# Shaping a nanobody against 5-hydroxyisourate hydrolase

A helical phenylalanine stands out at this site on 5-hydroxyisourate hydrolase, amid a surface rich in glutamates. The binder is a 113-residue nanobody, numbered sequentially rather than by an antibody scheme. Structures and outcomes alike are computed, not measured: each binding change reflects how a structure prediction model rates the variant's interface.

Target sequence: MNTLSSHVLDTTAGAPASGIAITLTSPNGKRYEGETDEDGRCKTWGVERLAAGTYSLRFHCEEYLLFHHGKSFYPFVDIHFILEEDGGHYHVPLLISPFGFSSYRGS

Starting binder: DVQLVESGGGLVQPGGSLRLSCAASESISSFNRIAWYRQGPGEQRELVAVIYKSGKTHYADSVKGRFTISRDNAKNMVYLLMSNLRPEDTAVYYCNRNRFGPWGQGTQVTVSS

This is the structural model for those sequences.
């Protein structure tokens, strides 16, 4: 069984990015919704466990970037990743700014 | 889905005050954030004020110092106290957790002499 978490950091502010809606899309196209908390973290998707396959997270960051920084190059950011059979816990964070982002697999 | 119902709008003179209310259909104590948005004539809906679960607040530059967002978790209510109103504040005001809806009917605020 696999579990998934994310964390959004605002690299322009040097702080967590709270209130960002995130859409998790499963391999069969089913979508689940999460949101970053006050610490910028999202651990709950409305689904208990995740099968192996290709997933994506869509970070709906435009509103956040416009509200906090007055500009955004991105309407959203999509990150695609692969979950293995019995891979355990996956952490897929996003570092964002108005004109740049990075993502990686965390521990 | 949570149902959020706005009320308290009306006609007010420039410099006046209004308090908007947002009533939730379920407990708001677990909501990460709740926000007020507004949509003026011919404009896109814009974020005006945000209150987080901790009570921390953030405001659009155009309303800083004039508007105050607050929440009352015991009553499942969120408020927007608007002071020193200007004609530019004329809009339909909405409360929501984020910009994706669902949206309520909103409450009209008109600032006119």
């Amino acid at each position: 069984m696999n579990t998934l978490s994310s964390h959004v950091l605002d690299t322009t502010a040097g702080a967590p990015a709270s209130g960002i809606a995130i859409t998790l899309t499963s391999p069969n196209g089913k979508r689940y919704e999460g949101e970053t908390d006050e610490d910028g973290r999202c651990k709950t998707w409305g689904v208990e466990r995740l099968a192996a396959g290709t997933y994506s997270l869509r970070f709906h960051c435009e509103e956040y970037l416009l509200f906090h920084h007055g500009k955004s190059f991105y309407p959203f950011v999509d990150i695609h990743f692969i979950l293995e059979e019995d891979g355990g816990h996956y952490h897929v964070p996003l570092l964002i700014s108005p004109f740049g982002f990075s993502s990686y697999r965390g521990s | 889905d949570v149902q959020l119902v706005e009320s308290g709008g009306g006609l007010v003179q420039p410099g006046g005050s209004l308090r908007l209310s947002c009533a939730a259909s379920e407990s708001i104590s677990s909501f990460n954030r709740i926000a007020w948005y507004r949509q003026g004539p011919g404009e896109q809906r814009e974020l005006v004020a945000v209150i987080y679960k901790s009570g921390k607040t953030h405001y659009a530059d155009s309303v800083k110092g004039r508007f105050t967002i607050s929440r009352d978790n015991a009553k499942n209510m969120v408020y927007l106290l608007m002071s020193n109103l200007r004609p530019e504040d004329t809009a339909v005001y909405y409360c929501n957790r984020n910009r994706f809806g669902p949206w309520g009917q909103g409450t009209q605020v008109t600032v006119s002499s």

The binder's framework and CDR2 cover the target's helical Glu63, Phe67 and His68, and CDR2 also reaches loop residues Ser18 and Glu38. CDR1 meets the target's strands at Gly19 and Glu35 to Asp37, while CDR3 lies near Ala21 and His60. Every swap below is in the binder.

## Candidate 1

Problem: What happens with R33Y in CDR1 and Y52L in CDR2?

Solution: The candidate ranks far lower and is dropped. Binder Arg33 normally hydrogen-bonds to the target's Gly19 backbone and forms a salt bridge with Glu63, while binder Tyr52 rests against target Ser18 and Glu38. The variant cannot be placed reliably. Losing the charge, the ring at 52, or both could be responsible.

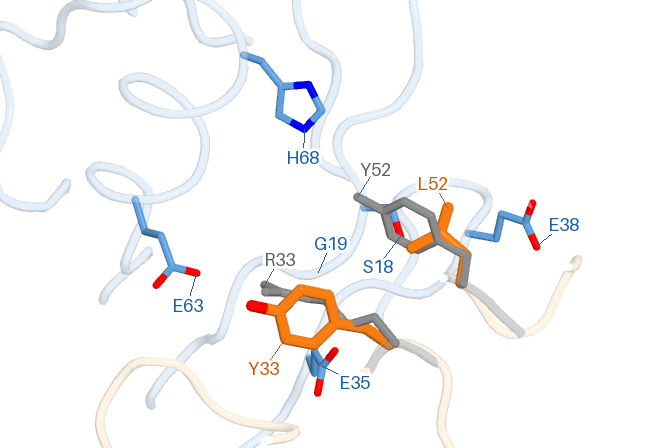
R33Y and Y52L laid onto the earlier pose near target Ser18, Gly19, Glu38 and Glu63, with old side chains gray, new ones orange and target residues blue. Each close-up shows one of several predicted models, with close polar atoms joined by dashes; the description keeps to bonds found in a majority of the models.

## Candidate 2

Problem: How does H58W in CDR2 fare alongside R99N in CDR3?

Solution: The pair scores far below the starting design, which stays. Binder His58 lies against target Phe67 and His68, and binder Arg99 against target Glu63, but no dependable pose emerges after the swaps. Tryptophan may crowd the helix, though its effect is not isolated.

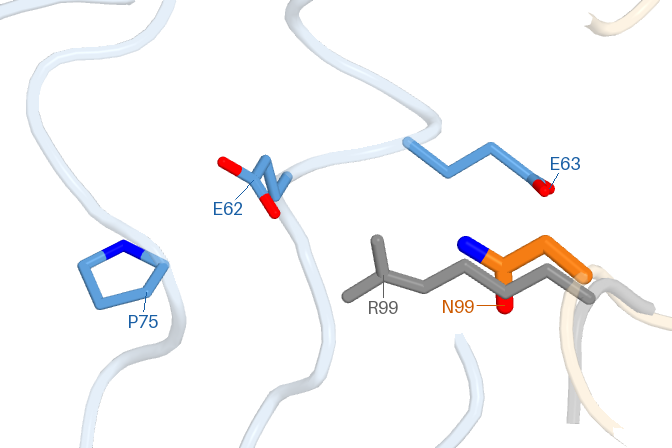
R99N laid onto the earlier pose beside target Glu62, Glu63 and Pro75.

## Candidate 3

Problem: What follows from N32I in CDR1 with H58E in CDR2?

Solution: These swaps are predicted to stabilize the complex, giving the best design so far. At binder position 32, asparagine's hydrogen bonds to target Glu35 and the Thr36 backbone give way to isoleucine lying along Glu35, Thr36 and Asp37. Binder Glu58 still touches target Phe67 and adds a hydrogen bond to His68. The gain could come from nonpolar cover on the strand, the new bond, or both.

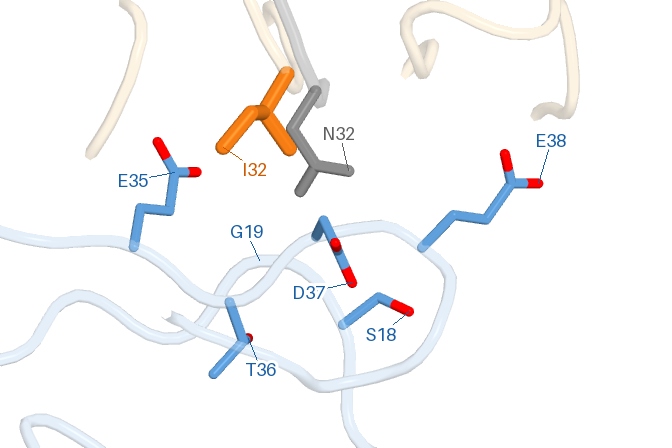
N32I beside target Glu35, Thr36 and Asp37.

## Candidate 4

Problem: What does R33H do alone?

Solution: It ranks far below the best design so far and is discarded. Binder Arg33 now touches target Gly19 and forms salt bridges with Glu35 and Glu63; with histidine, the pose becomes uncertain. A short, mostly uncharged ring probably cannot replace a long cation among these carboxylates.

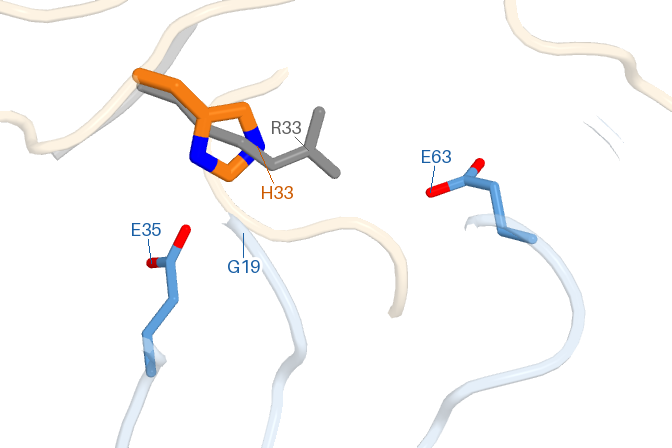
R33H near target Gly19, Glu35 and Glu63.

## Candidate 5

Problem: How does CDR3 respond to R99G?

Solution: The swap is predicted to be neutral and is not kept. Binder Arg99 forms a salt bridge with target Glu62 and leans on Glu63, which glycine only grazes. Meanwhile, binder Tyr52 and Ser54 gain contact with target Glu38. Either these compensate, or the arginine contributes little.

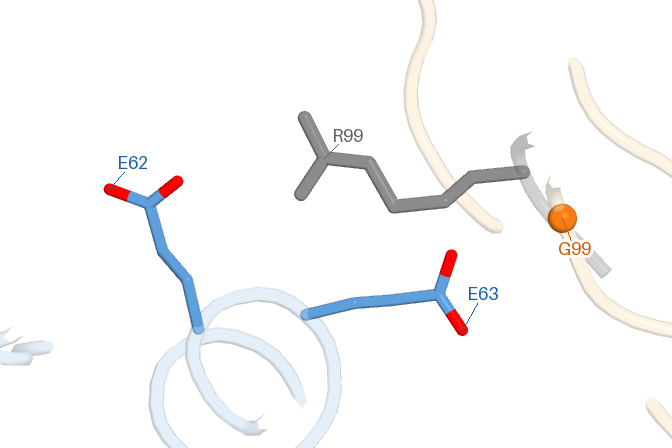
R99G beside target Glu62 and Glu63.

## Candidate 6

Problem: What comes of I32S in CDR1 with Y59W in CDR2?

Solution: The candidate scores below the best design so far and is set aside. Binder Ser32 hydrogen-bonds to target Glu35 but gives up isoleucine's cover of Glu35 to Asp37. Binder position 59 merely brushes target Phe67 with either ring. The lost cover is the likelier cause, although the swaps are not separated.

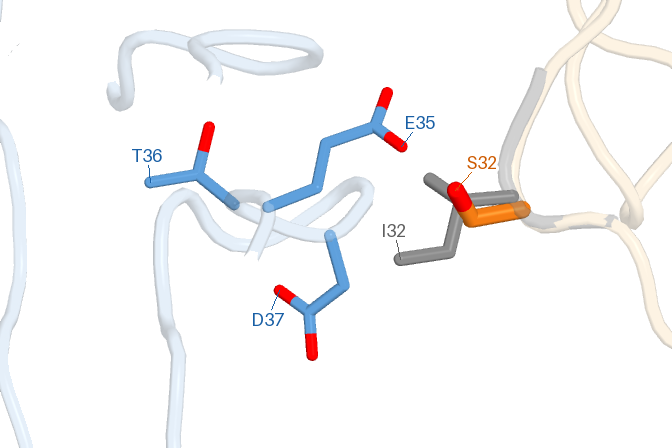
I32S beside target Glu35, Thr36 and Asp37.

## Candidate 7

Problem: What is the effect of F100Y in CDR3?

Solution: It is predicted to be deleterious, so phenylalanine stays. Either binder ring sits against target Ala21 and His60, and tyrosine adds a hydrogen bond to His60. The contacts do not explain the drop; perhaps stripping water from the hydroxyl costs more than the bond returns.

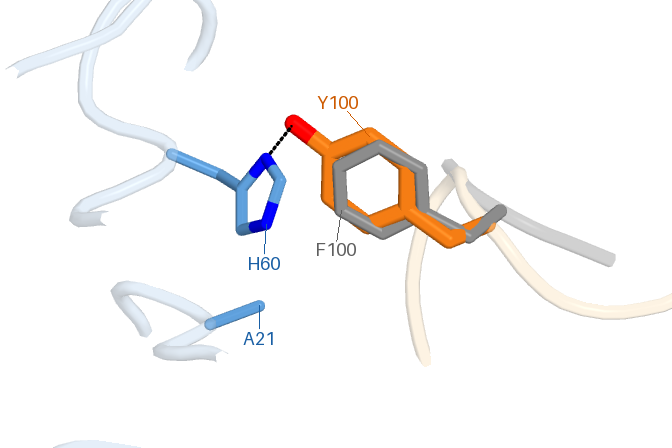
F100Y beside target Ala21 and His60.

## Candidate 8

Problem: How do I32L and Y59N fare together?

Solution: They rank about level with the best design so far, and neither is kept. Binder Leu32 retains target Glu35 and Asp37 but loses Thr36. Binder Asn59, like tyrosine, only skims target Phe67. Barring offsetting effects, either aliphatic residue seems to suit 32, and 59 needs no ring.

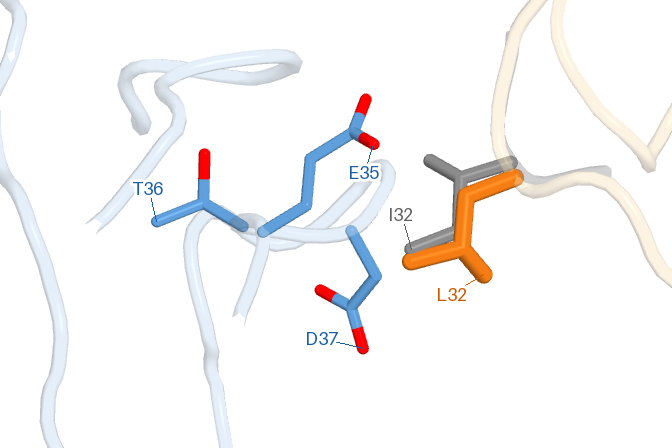
I32L beside target Glu35, Thr36 and Asp37.

## Candidate 9

Problem: What does R99I do?

Solution: It ranks higher and is carried forward. Binder position 99 trades arginine's contacts with target Glu62 and Glu63 for isoleucine's with Ala21 and His60. Binder Phe100 also gains target Glu33, and binder Tyr52 gains target Glu38. Since removing the charge with glycine changes little, the benefit probably comes from the added nonpolar contact.

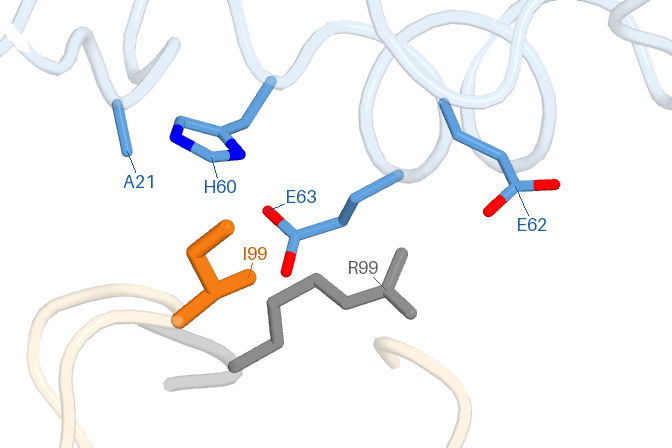
R99I among target Ala21, His60, Glu62 and Glu63.

## Candidate 10

Problem: What happens with R33K?

Solution: The candidate scores above its parent and becomes the best design so far. Binder Lys33 keeps arginine's contact with target Gly19 and salt bridge with Glu35, but loses the bridge to Glu63. The backbone of binder Ser54 gains a hydrogen bond to target Glu38. Lysine preserves the charge, and its slimmer tip may let neighboring loops settle, but the contacts leave the reason open.

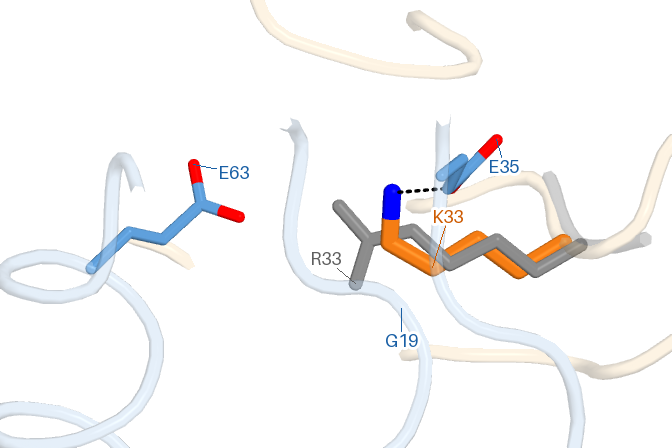
R33K near target Gly19, Glu35 and Glu63.

## Candidate 11

Problem: How does K56R in CDR2 fare?

Solution: The predicted effect is neutral, and lysine stays. Binder Lys56 hardly reaches target Glu38, whereas arginine forms a salt bridge with it. Water may compete well enough at this loop to cancel the benefit.

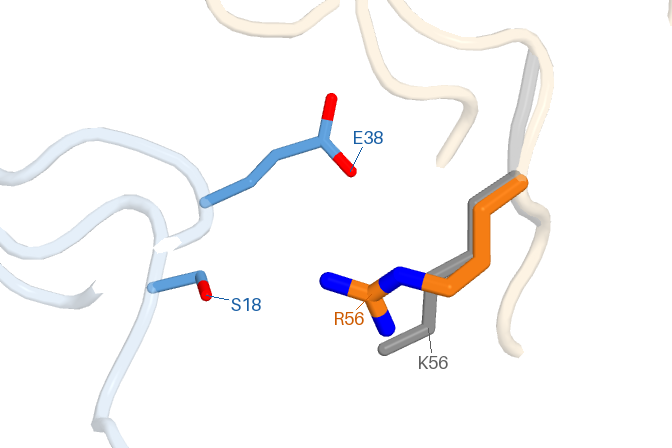
K56R near target Ser18 and Glu38.

## Candidate 12

Problem: What follows from N98K in CDR3?

Solution: The swap is predicted to destabilize the complex and is dropped. Binder Asn98 hydrogen-bonds to target Glu35; lysine instead forms a salt bridge with target Glu33. Binder Ile99 leaves target Ala21 and picks up Glu63, and binder Phe100 loses target Ile22. The longer side chain seems to shift CDR3 off its nonpolar footing.

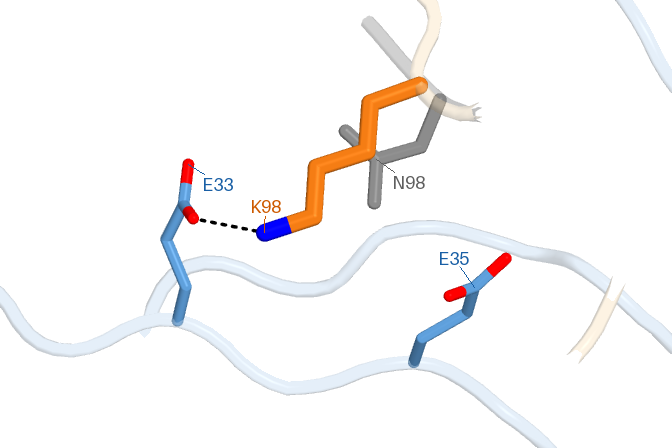
N98K near target Glu33 and Glu35.

## Candidate 13

Problem: What do K33Q, E58M, Y59F and F100M, spanning all three CDRs, do together?

Solution: They rank far lower, and none is kept. Beforehand, binder Lys33 pairs with target Glu35, binder Glu58 and more faintly Tyr59 touch target Phe67, and binder Phe100 covers target Ala21, Ile22, Glu33 and His60. Afterward, no trustworthy pose is found. Losing the charge at 33 fits the R33H result, but any of the swaps could contribute.

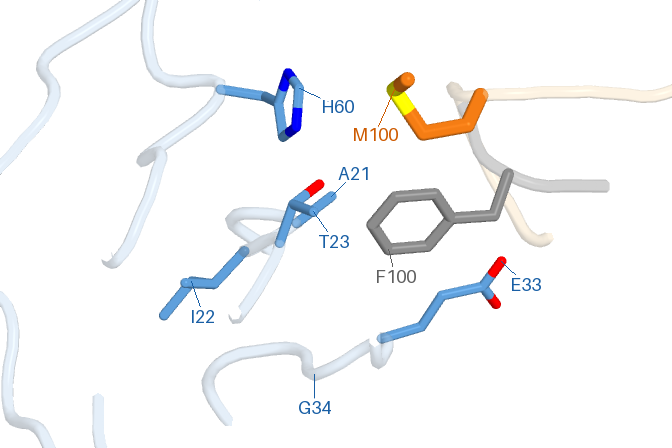
F100M laid onto the earlier pose near target Ala21, Ile22, Glu33 and His60.

## Candidate 14

Problem: What is the effect of Y52N?

Solution: It scores below the best design so far, so tyrosine remains. The binder's ring spans target Ser18 and Glu38. Asparagine touches and hydrogen-bonds to Glu38, and binder Lys53 adds a backbone bond there, but Ser18 is lost. Broad coverage appears to matter more here than extra polar bonds.

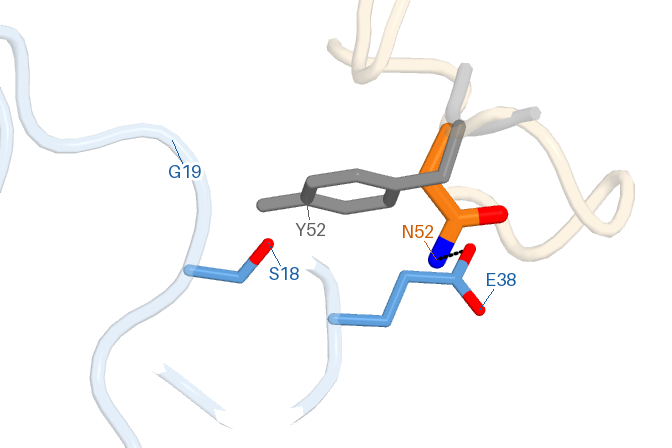
Y52N near target Ser18, Gly19 and Glu38.

## Candidate 15

Problem: How does K33S fare with F100T?

Solution: The pair is predicted to be strongly deleterious and is discarded. Serine lacks the charge that binder Lys33 offers target Glu35, and threonine is probably too small to replace binder Phe100 across target Ala21, Ile22, Glu33 and His60. With the pose unresolved, the loss cannot be assigned to either.

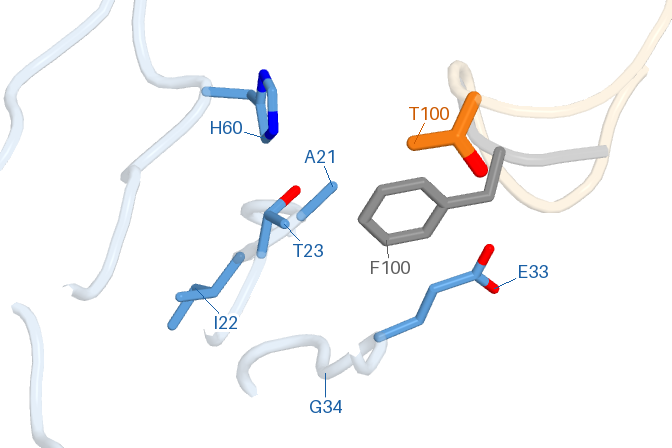
F100T laid onto the earlier pose near target Ala21, Ile22, Glu33 and His60.

## Candidate 16

Problem: What comes of Y52F, K56R and T57L in CDR2, with G101A in CDR3?

Solution: The candidate ranks higher, and all these swaps are kept. Binder Phe52 preserves tyrosine's contacts with target Ser18 and Glu38. Binder Arg56 turns lysine's faint touch into a salt bridge with target Glu38 and adds a hydrogen bond to Ser18. Binder positions 57 and 101 make no lasting target contact before or after, though they might shape their loops. K56R alone is neutral, so the gain presumably involves another swap or the combination.

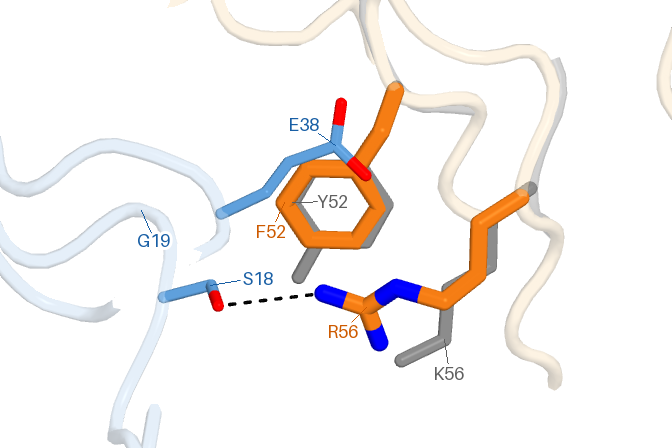
Y52F and K56R near target Ser18, Gly19 and Glu38.

## What this target wants

Candidate 16 is the overall best, ranking far above the start with a confidently predicted interface. It carries N32I, R33K, Y52F, K56R, T57L, H58E, R99I and G101A.

Final binder: DVQLVESGGGLVQPGGSLRLSCAASESISSFIKIAWYRQGPGEQRELVAVIFKSGRLEYADSVKGRFTISRDNAKNMVYLLMSNLRPEDTAVYYCNRNIFAPWGQGTQVTVSS

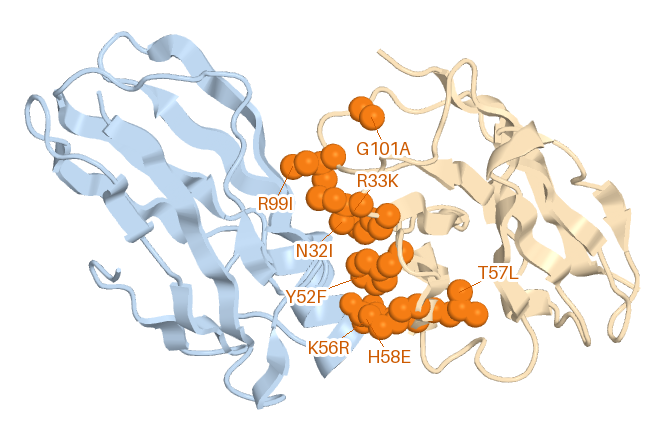
The final complex, with the target pale blue, the binder pale orange and side chains that differ from the start as orange spheres.

The predictions favor a long cation at binder position 33, preferably lysine, facing target Glu35. Every candidate without one loses its pose. They also favor short, polar Asn98 beside that glutamate.

Despite the site's acidity, much of the preferred binder surface is nonpolar: isoleucine at 99 against target Ala21 and His60, phenylalanine at 100 over target Ala21, Ile22 and Glu33, and an aromatic ring at 52 across target Ser18 and Glu38. An aliphatic residue at 32 along the target's strand and glutamate at 58 beside target His68 also look suitable, though tested only in combinations.

Binder Tyr37, Leu47, Val50 and Ala60 cover the target's Glu63 and Phe67 between them, and binder Ser54 bonds to target Glu38, but none was varied. Arginine at binder position 56 is at least tolerated.

The predictions argue against removing the charge at binder position 33, placing lysine at 98, adding a hydroxyl at 100 or shrinking 52 to asparagine. On this target, a new hydrogen bond or salt bridge does not by itself predict tighter binding, especially when it costs nonpolar contact.